A binder for this J domain-containing protein from Nitrospina faces a mixed chemical problem. The helical site offers aromatic and aliphatic side chains among charged and polar ones, so covering its greasy parts risks burying groups that would rather stay in water. Nothing here is measured in a laboratory: structures and outcomes alike are computed predictions.

Target: MFDKLFDWMKKNEPSKEAPPETAELTPEAKQALIKNWYATLGVPEGSDLGTCRRAWKQLLAKYHKDLISEDDDAQQEASRMTQRINEAYRGLQDELF

Starting binder: PSPAEERAERRRVLGPILARQAAKRLKKYIKKVDKKGLSEEKRKIKIFNHIKYLQVQMFLILN

The binder has two helices, and the second makes most of the starting contacts. Every edit changes the binder, and each candidate is built on and compared with the best design so far.

Problem: How do A19Y, Q55I and Q57H affect the predicted favourability of binding?

Solution: It goes down, and the edits are dropped. On the first helix, Y19 touches target F2 where alanine touched F6. On the second, I55 trades target W8 for L5, F6 and M9, while H57 keeps glutamine's contacts with target H64. The rearranged hydrophobic packing may fit less well, but no single edit can be blamed.

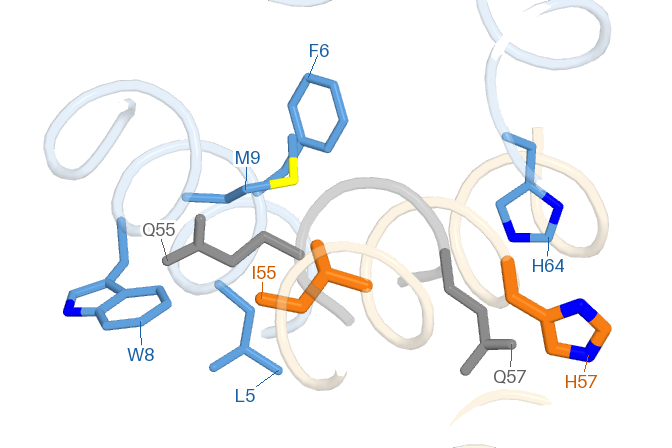
Q55I and Q57H with target L5, F6, W8, M9 and H64; in close-ups, old side chains are gray, new ones orange and target residues blue. Each close-up shows one of several predicted models, with close polar atoms joined by dashes; the text goes by what most predictions agree on, which may be fewer bonds.

Problem: After Q55I and L62I, is the binder predicted to bind more or less avidly?

Solution: Apparently neither, so the starting design stays. I55 leaves target W8 for L5 and M9, and position 62 has no lasting contact either way. The pose shifts, and binder A19 and M58 lose their packing, perhaps offsetting any gain.

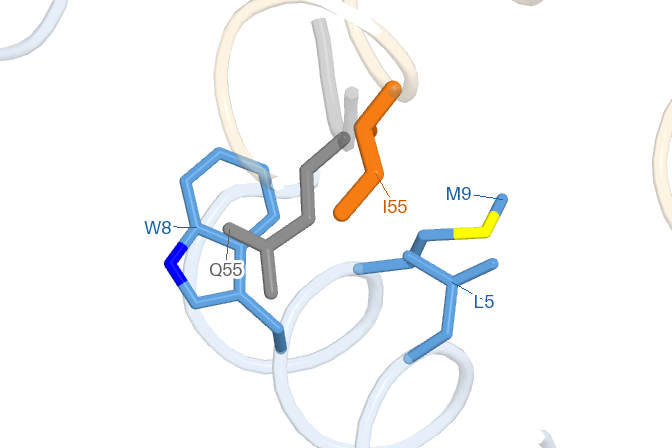
Q55I with target L5, W8 and M9.

Problem: Could Y53F and Q57N boost predicted binding?

Solution: No, they likely reduce it greatly and are discarded. F53 still lies against target H64 and I68 and adds L67, but its backbone hydrogen bond to H64 disappears. N57 keeps glutamine's contacts, while binder V56 loses target L67. These modest changes do not readily explain so large a fall.

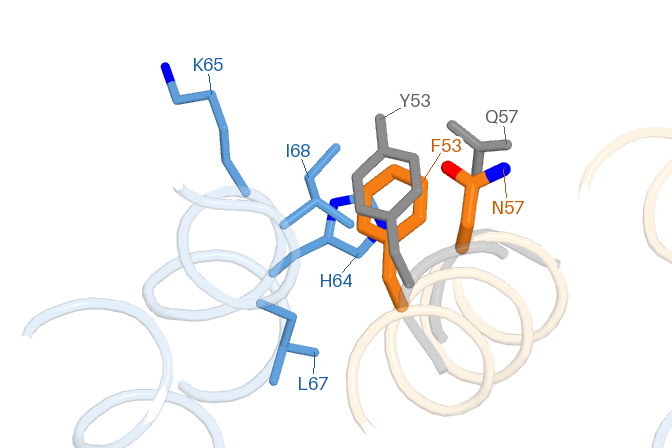
Y53F and Q57N with target H64, L67 and I68.

Problem: How is the computed favourability of binding affected by N49Y and L60R?

Solution: It drops sharply, and neither is kept. Binder N49 had hydrogen-bonded to target Q75, and binder L60 had nestled against target K57, L60, A61 and H64. The candidate has no reliable pose. Plausibly, a charged arginine suits that leucine's site poorly, or a bulky tyrosine disrupts the polar pairing.

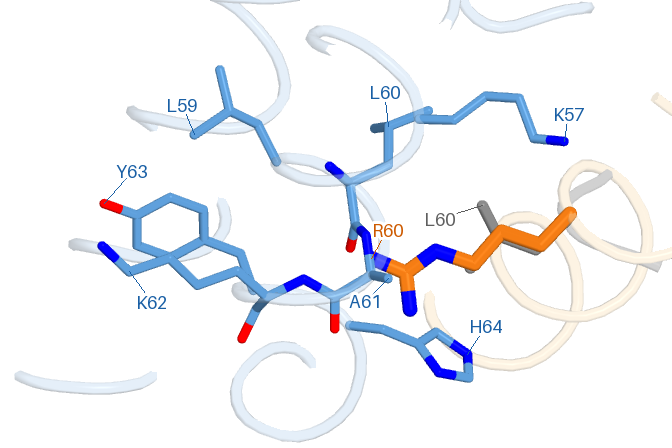
L60R, laid onto the earlier design's pose, with target K57, L60, A61 and H64.

Problem: With H50F and Q55Y, is modelled binding tighter or weaker?

Solution: Tighter, it seems, and this becomes the best design so far. F50 rests on target I68 as histidine did, and Y55 meets target M9 where glutamine met W8. A nonpolar ring may suit isoleucine better than a polar one, though the two edits' contributions cannot be separated.

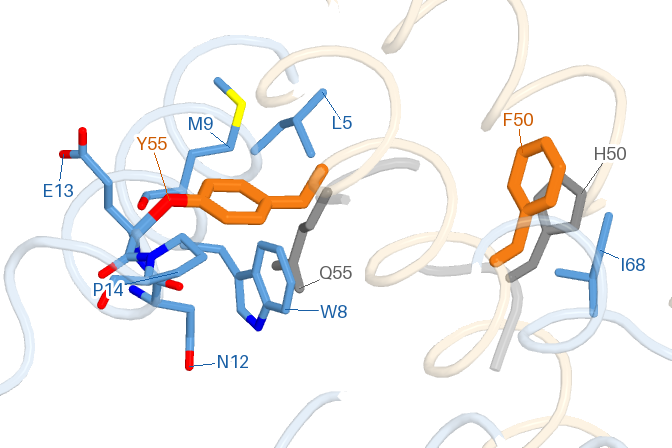
H50F and Q55Y with target W8, M9 and I68.

Problem: Could Q57G and F59D strengthen predicted binding?

Solution: Yes, they likely do, and both carry forward. G57 gives up packing on target H64 but keeps the backbone hydrogen bond, which needs no side chain. D59 retains target W56 and loses target L60. Binder K52 and Y53 gain contact with target L67, so smaller side chains may let the helix settle differently.

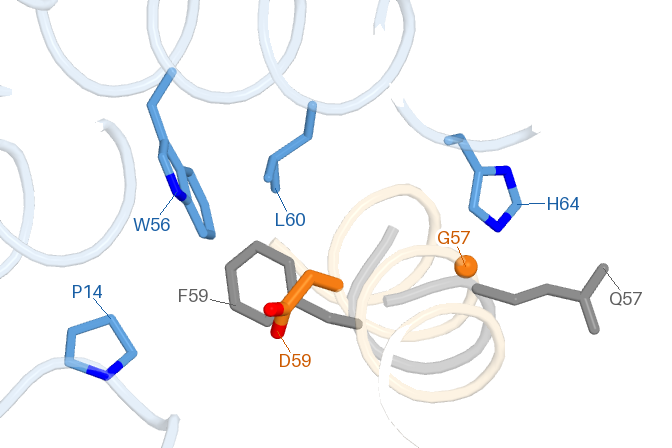
Q57G and F59D with target W56, L60 and H64.

Problem: What do R25M, V33L and K52L do to the predicted favourability of binding?

Solution: It falls steeply, and the candidate is set aside. Positions 25 and 33, on the first helix, have no steady target contact before or after. Binder K52 touched target W8 and L67 and hydrogen-bonded to S79; leucine instead meets M9, L60, L67 and T82. The pose shifts, possibly because the first-helix edits disturb the binder's own packing.

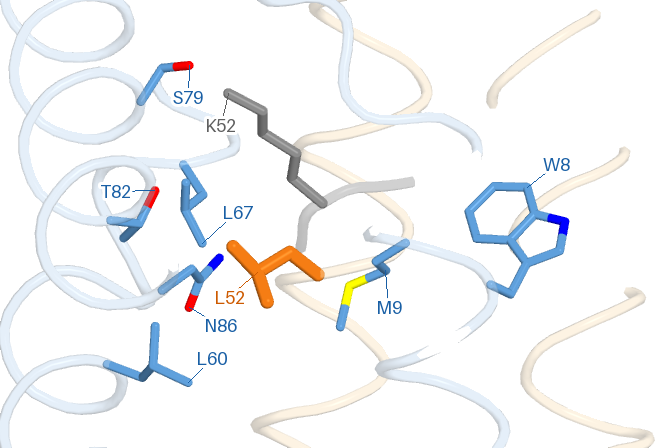
K52L with target W8, M9, L60, L67, S79 and T82.

Problem: After F48Y, L60Q and N63L, is binding expected to be more or less avid?

Solution: Much less avid, so none is retained. Binder F48 had touched target W8, binder L60 target K57, A61 and H64, and the terminal N63 target W56. No dependable pose emerges. This second polar replacement of binder L60 suggests a need for a hydrophobic side chain, although both came with other edits.

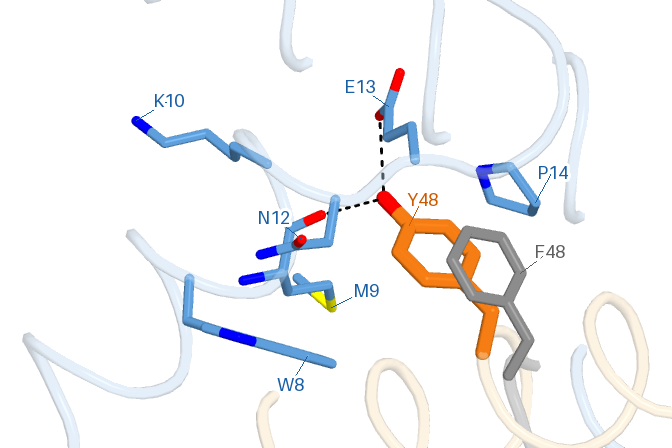
F48Y with target W8, M9 and P14.

Problem: Could K27Y and Y55T boost computed binding?

Solution: No, it likely stays level, and the best design so far stands. Position 27 stays clear of the target. Binder Y55 had packed against target L5, W8 and M9 and hydrogen-bonded to the backbone of L5 and F6, whereas threonine only grazes F6. Those tyrosine contacts appear dispensable.

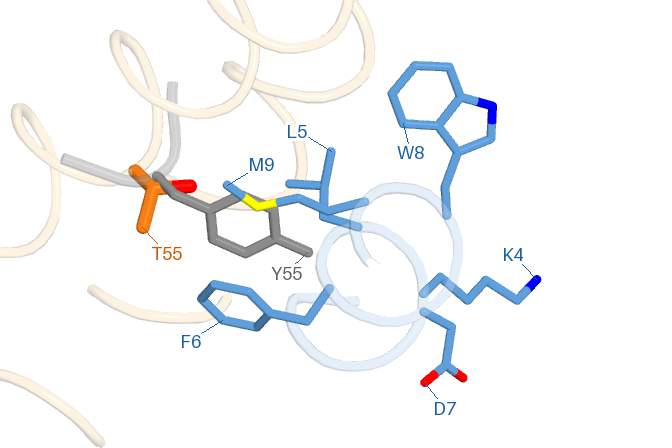
Y55T with target L5, F6, W8 and M9.

Problem: How is the modelled favourability of binding affected by K44A, K52L and Y55Q?

Solution: It goes up, and all three carry forward. Position 44 makes no steady contact, and Q55 only brushes target M9 and E13. L52 gives up lysine's contacts with target W8 and S79 and packs on L67 and T82, whose methyl groups plausibly suit it. Binder F48 also gains target Q83. K52L appeared in a much poorer candidate earlier, so its companions evidently matter.

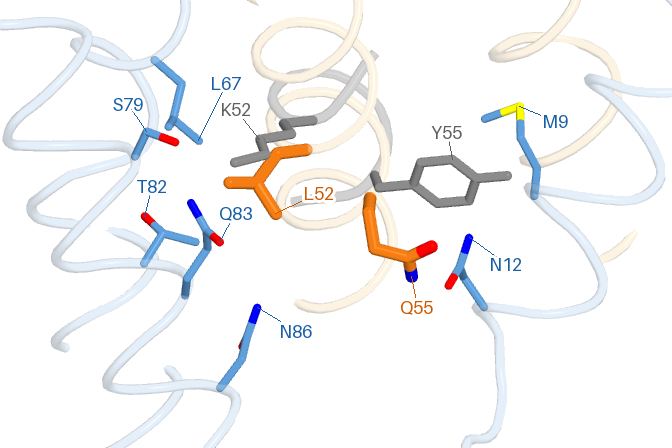
K52L and Y55Q with target M9, L67, S79 and T82.

Problem: With Y53F and D59H, does the binder hold the target more or less avidly in the prediction?

Solution: Apparently neither, and the edits are left behind. F53 preserves tyrosine's packing on target H64, L67 and I68 and its backbone hydrogen bond, while H59 touches target W56 as aspartate did. Neither the hydroxyl nor the negative charge seems essential.

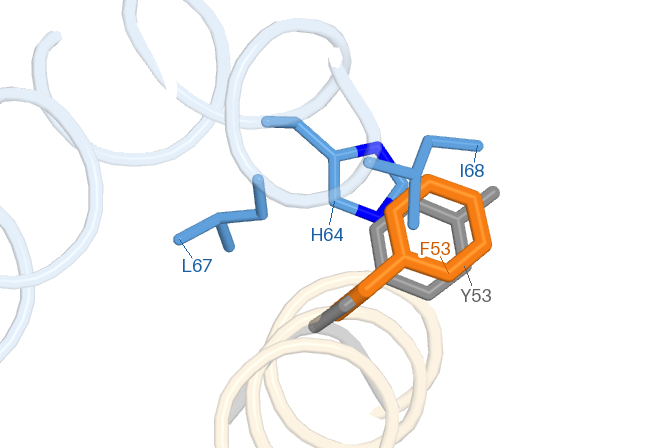
Y53F with target H64, L67 and I68.

Problem: Could A19S, Y53F and G57N improve predicted binding?

Solution: No, it likely holds steady, so nothing is adopted. S19 hydrogen-bonds to the backbone of target F2, where alanine skimmed F6. F53 keeps tyrosine's contacts, and N57 exchanges the backbone hydrogen bond to target H64 for packing. F53 with N57 fared badly in the starting design, suggesting that context matters.

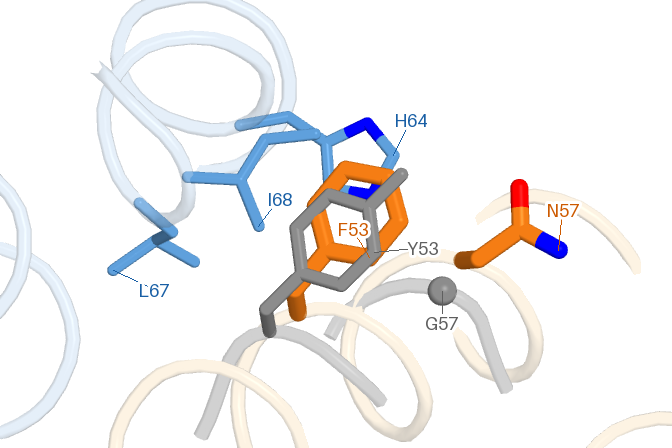
Y53F and G57N with target H64, L67 and I68.

Problem: How do F48Y, L52H and L54F affect the computed favourability of binding?

Solution: It goes down a long way, and they are dropped. Y48 moves from target Q83 to P14. H52 keeps target L67 but hydrogen-bonds to T82 instead of packing on it, and position 54 stays out of contact. Binder K46 loses its salt bridge to target D72, and binder N49 its hydrogen bond to target S79. Added polarity at 48 and 52 may unsettle this end of the interface.

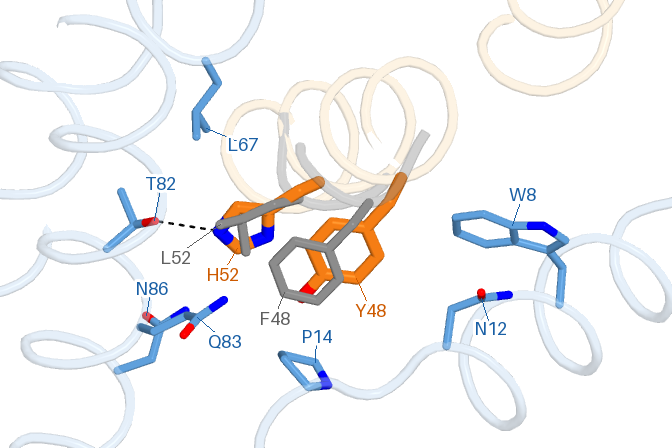
F48Y and L52H with target P14, L67, T82 and Q83.

Problem: After A19R and Y53F, is predicted binding stronger or weaker?

Solution: It looks unchanged, and the best design so far remains. R19 loses alanine's faint contact with target F6, and F53 again reproduces tyrosine's contacts. The ring seems to be the useful part of residue 53.

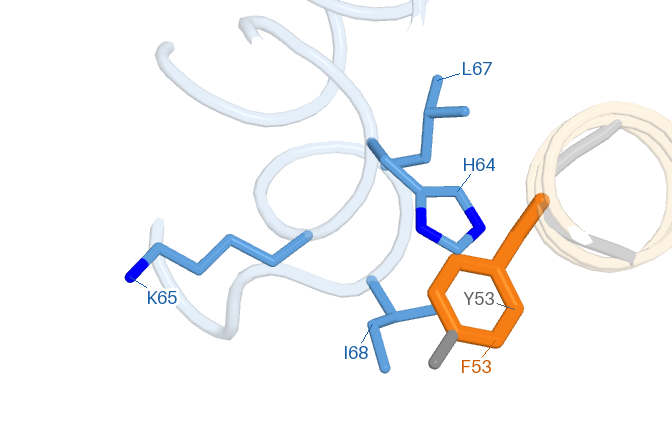
Y53F with target H64, L67 and I68.

Problem: Could F50H and L52K boost modelled binding?

Solution: No, they likely reduce it, and both reversions are discarded. H50 only grazes target I68, where phenylalanine packed. K52 still reaches target L67 and T82, but binder K46 loses target D72 and binder F48 loses target Q83. Together, the two hydrophobic side chains appear better suited to this nonpolar patch.

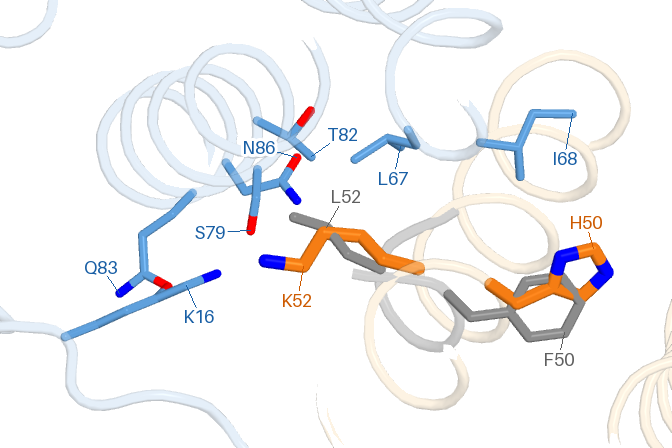
F50H and L52K with target L67, I68 and T82.

Problem: How is the expected favourability of binding affected by A23K, I51P and L52N?

Solution: It falls sharply, and none is kept. K23 makes a new contact with target F6, but P51 retains little of isoleucine's packing on target W8, and N52 loses target T82 and scarcely reaches L67. The pose shifts. Proline lacks the amide hydrogen a helix needs, so distortion may compound the lost packing.

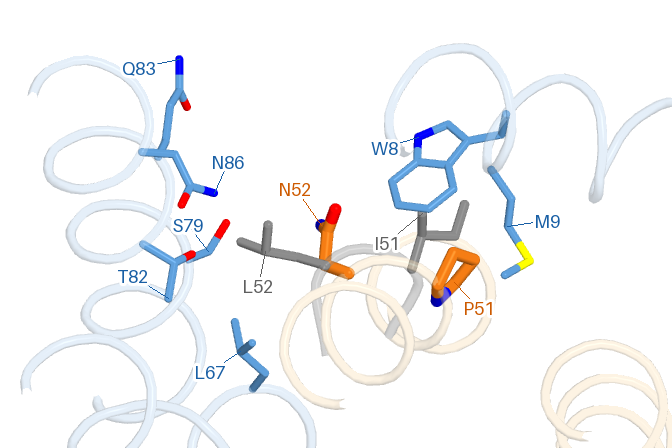
I51P and L52N with target W8, L67 and T82.

Problem: With F48T, N49Q and Y53I, is the binder predicted to bind more or less avidly?

Solution: Far less avidly, so the candidate is set aside. T48 loses target Q83. Q49 still touches target Q75 but loses asparagine's hydrogen bonds to Q75, Q76 and S79. I53 keeps target L67 and I68 but loses H64, as does the backbone of binder G57. The polar network probably depends on side-chain length, and H64 may prefer a ring beside it.

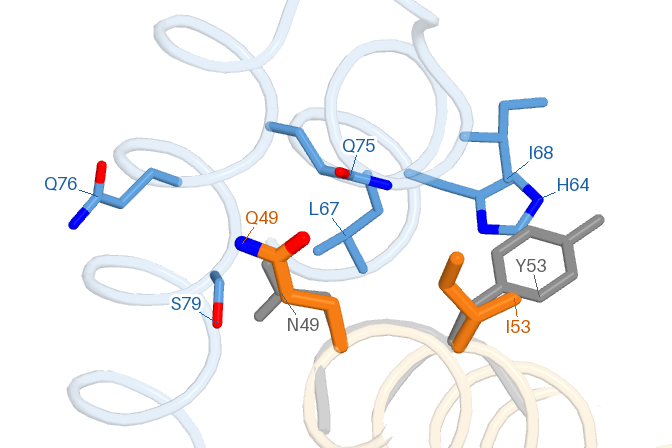
N49Q and Y53I with target H64, L67, I68, Q75, Q76 and S79.

Problem: Could L26Q and G57Q strengthen computed binding?

Solution: No, it likely stays level, and the edits are not adopted. On the first helix, Q26 keeps only a trace of leucine's contact with target L5. Q57 packs on target H64 in place of glycine's backbone hydrogen bond. Both positions seem forgiving.

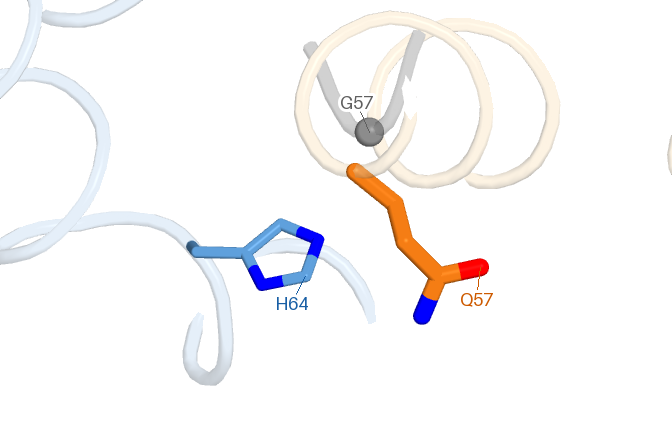
G57Q with target H64.

The overall best design carries K44A, H50F, K52L, Q57G and F59D, with position 55 back at glutamine. It is predicted to bind far better than the start, with a confidently modelled interface.

Final binder: PSPAEERAERRRVLGPILARQAAKRLKKYIKKVDKKGLSEEKRAIKIFNFILYLQVGMDLILN

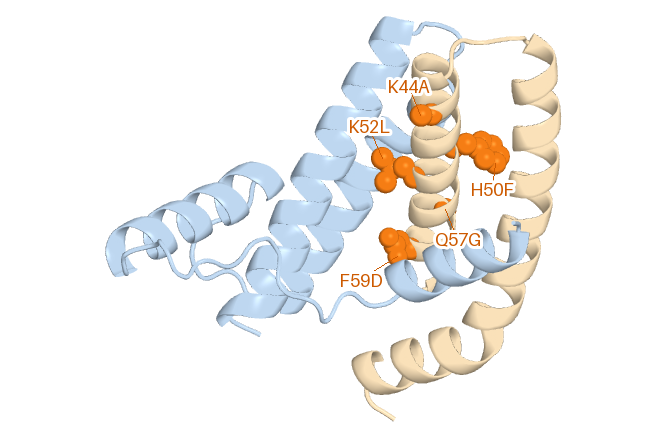
The final complex, with the target pale blue, the binder pale orange and side chains that differ from the start as orange spheres.

The predictions favor an interface carried by the binder's second helix, though every candidate combines edits and individual preferences are inferred. They favor hydrophobic F50 and L52 against target I68, L67 and T82, an aromatic ring at binder position 53 beside target H64, and leucine at binder position 60 against target K57, L60 and A61. Binder F48 and I51 add packing on target Q83 and W8. On the polar side, binder N49 hydrogen-bonds to target Q75, Q76 and S79, and binder K46 pairs with target D72.

Binder positions 19, 26, 55, 57 and 59 accept varied side chains, and bulk there is not consistently rewarded. The predictions argue against polar replacements at binder positions 48, 50, 52 and 60, lengthening N49, removing the ring at 53 and putting proline inside the binding helix.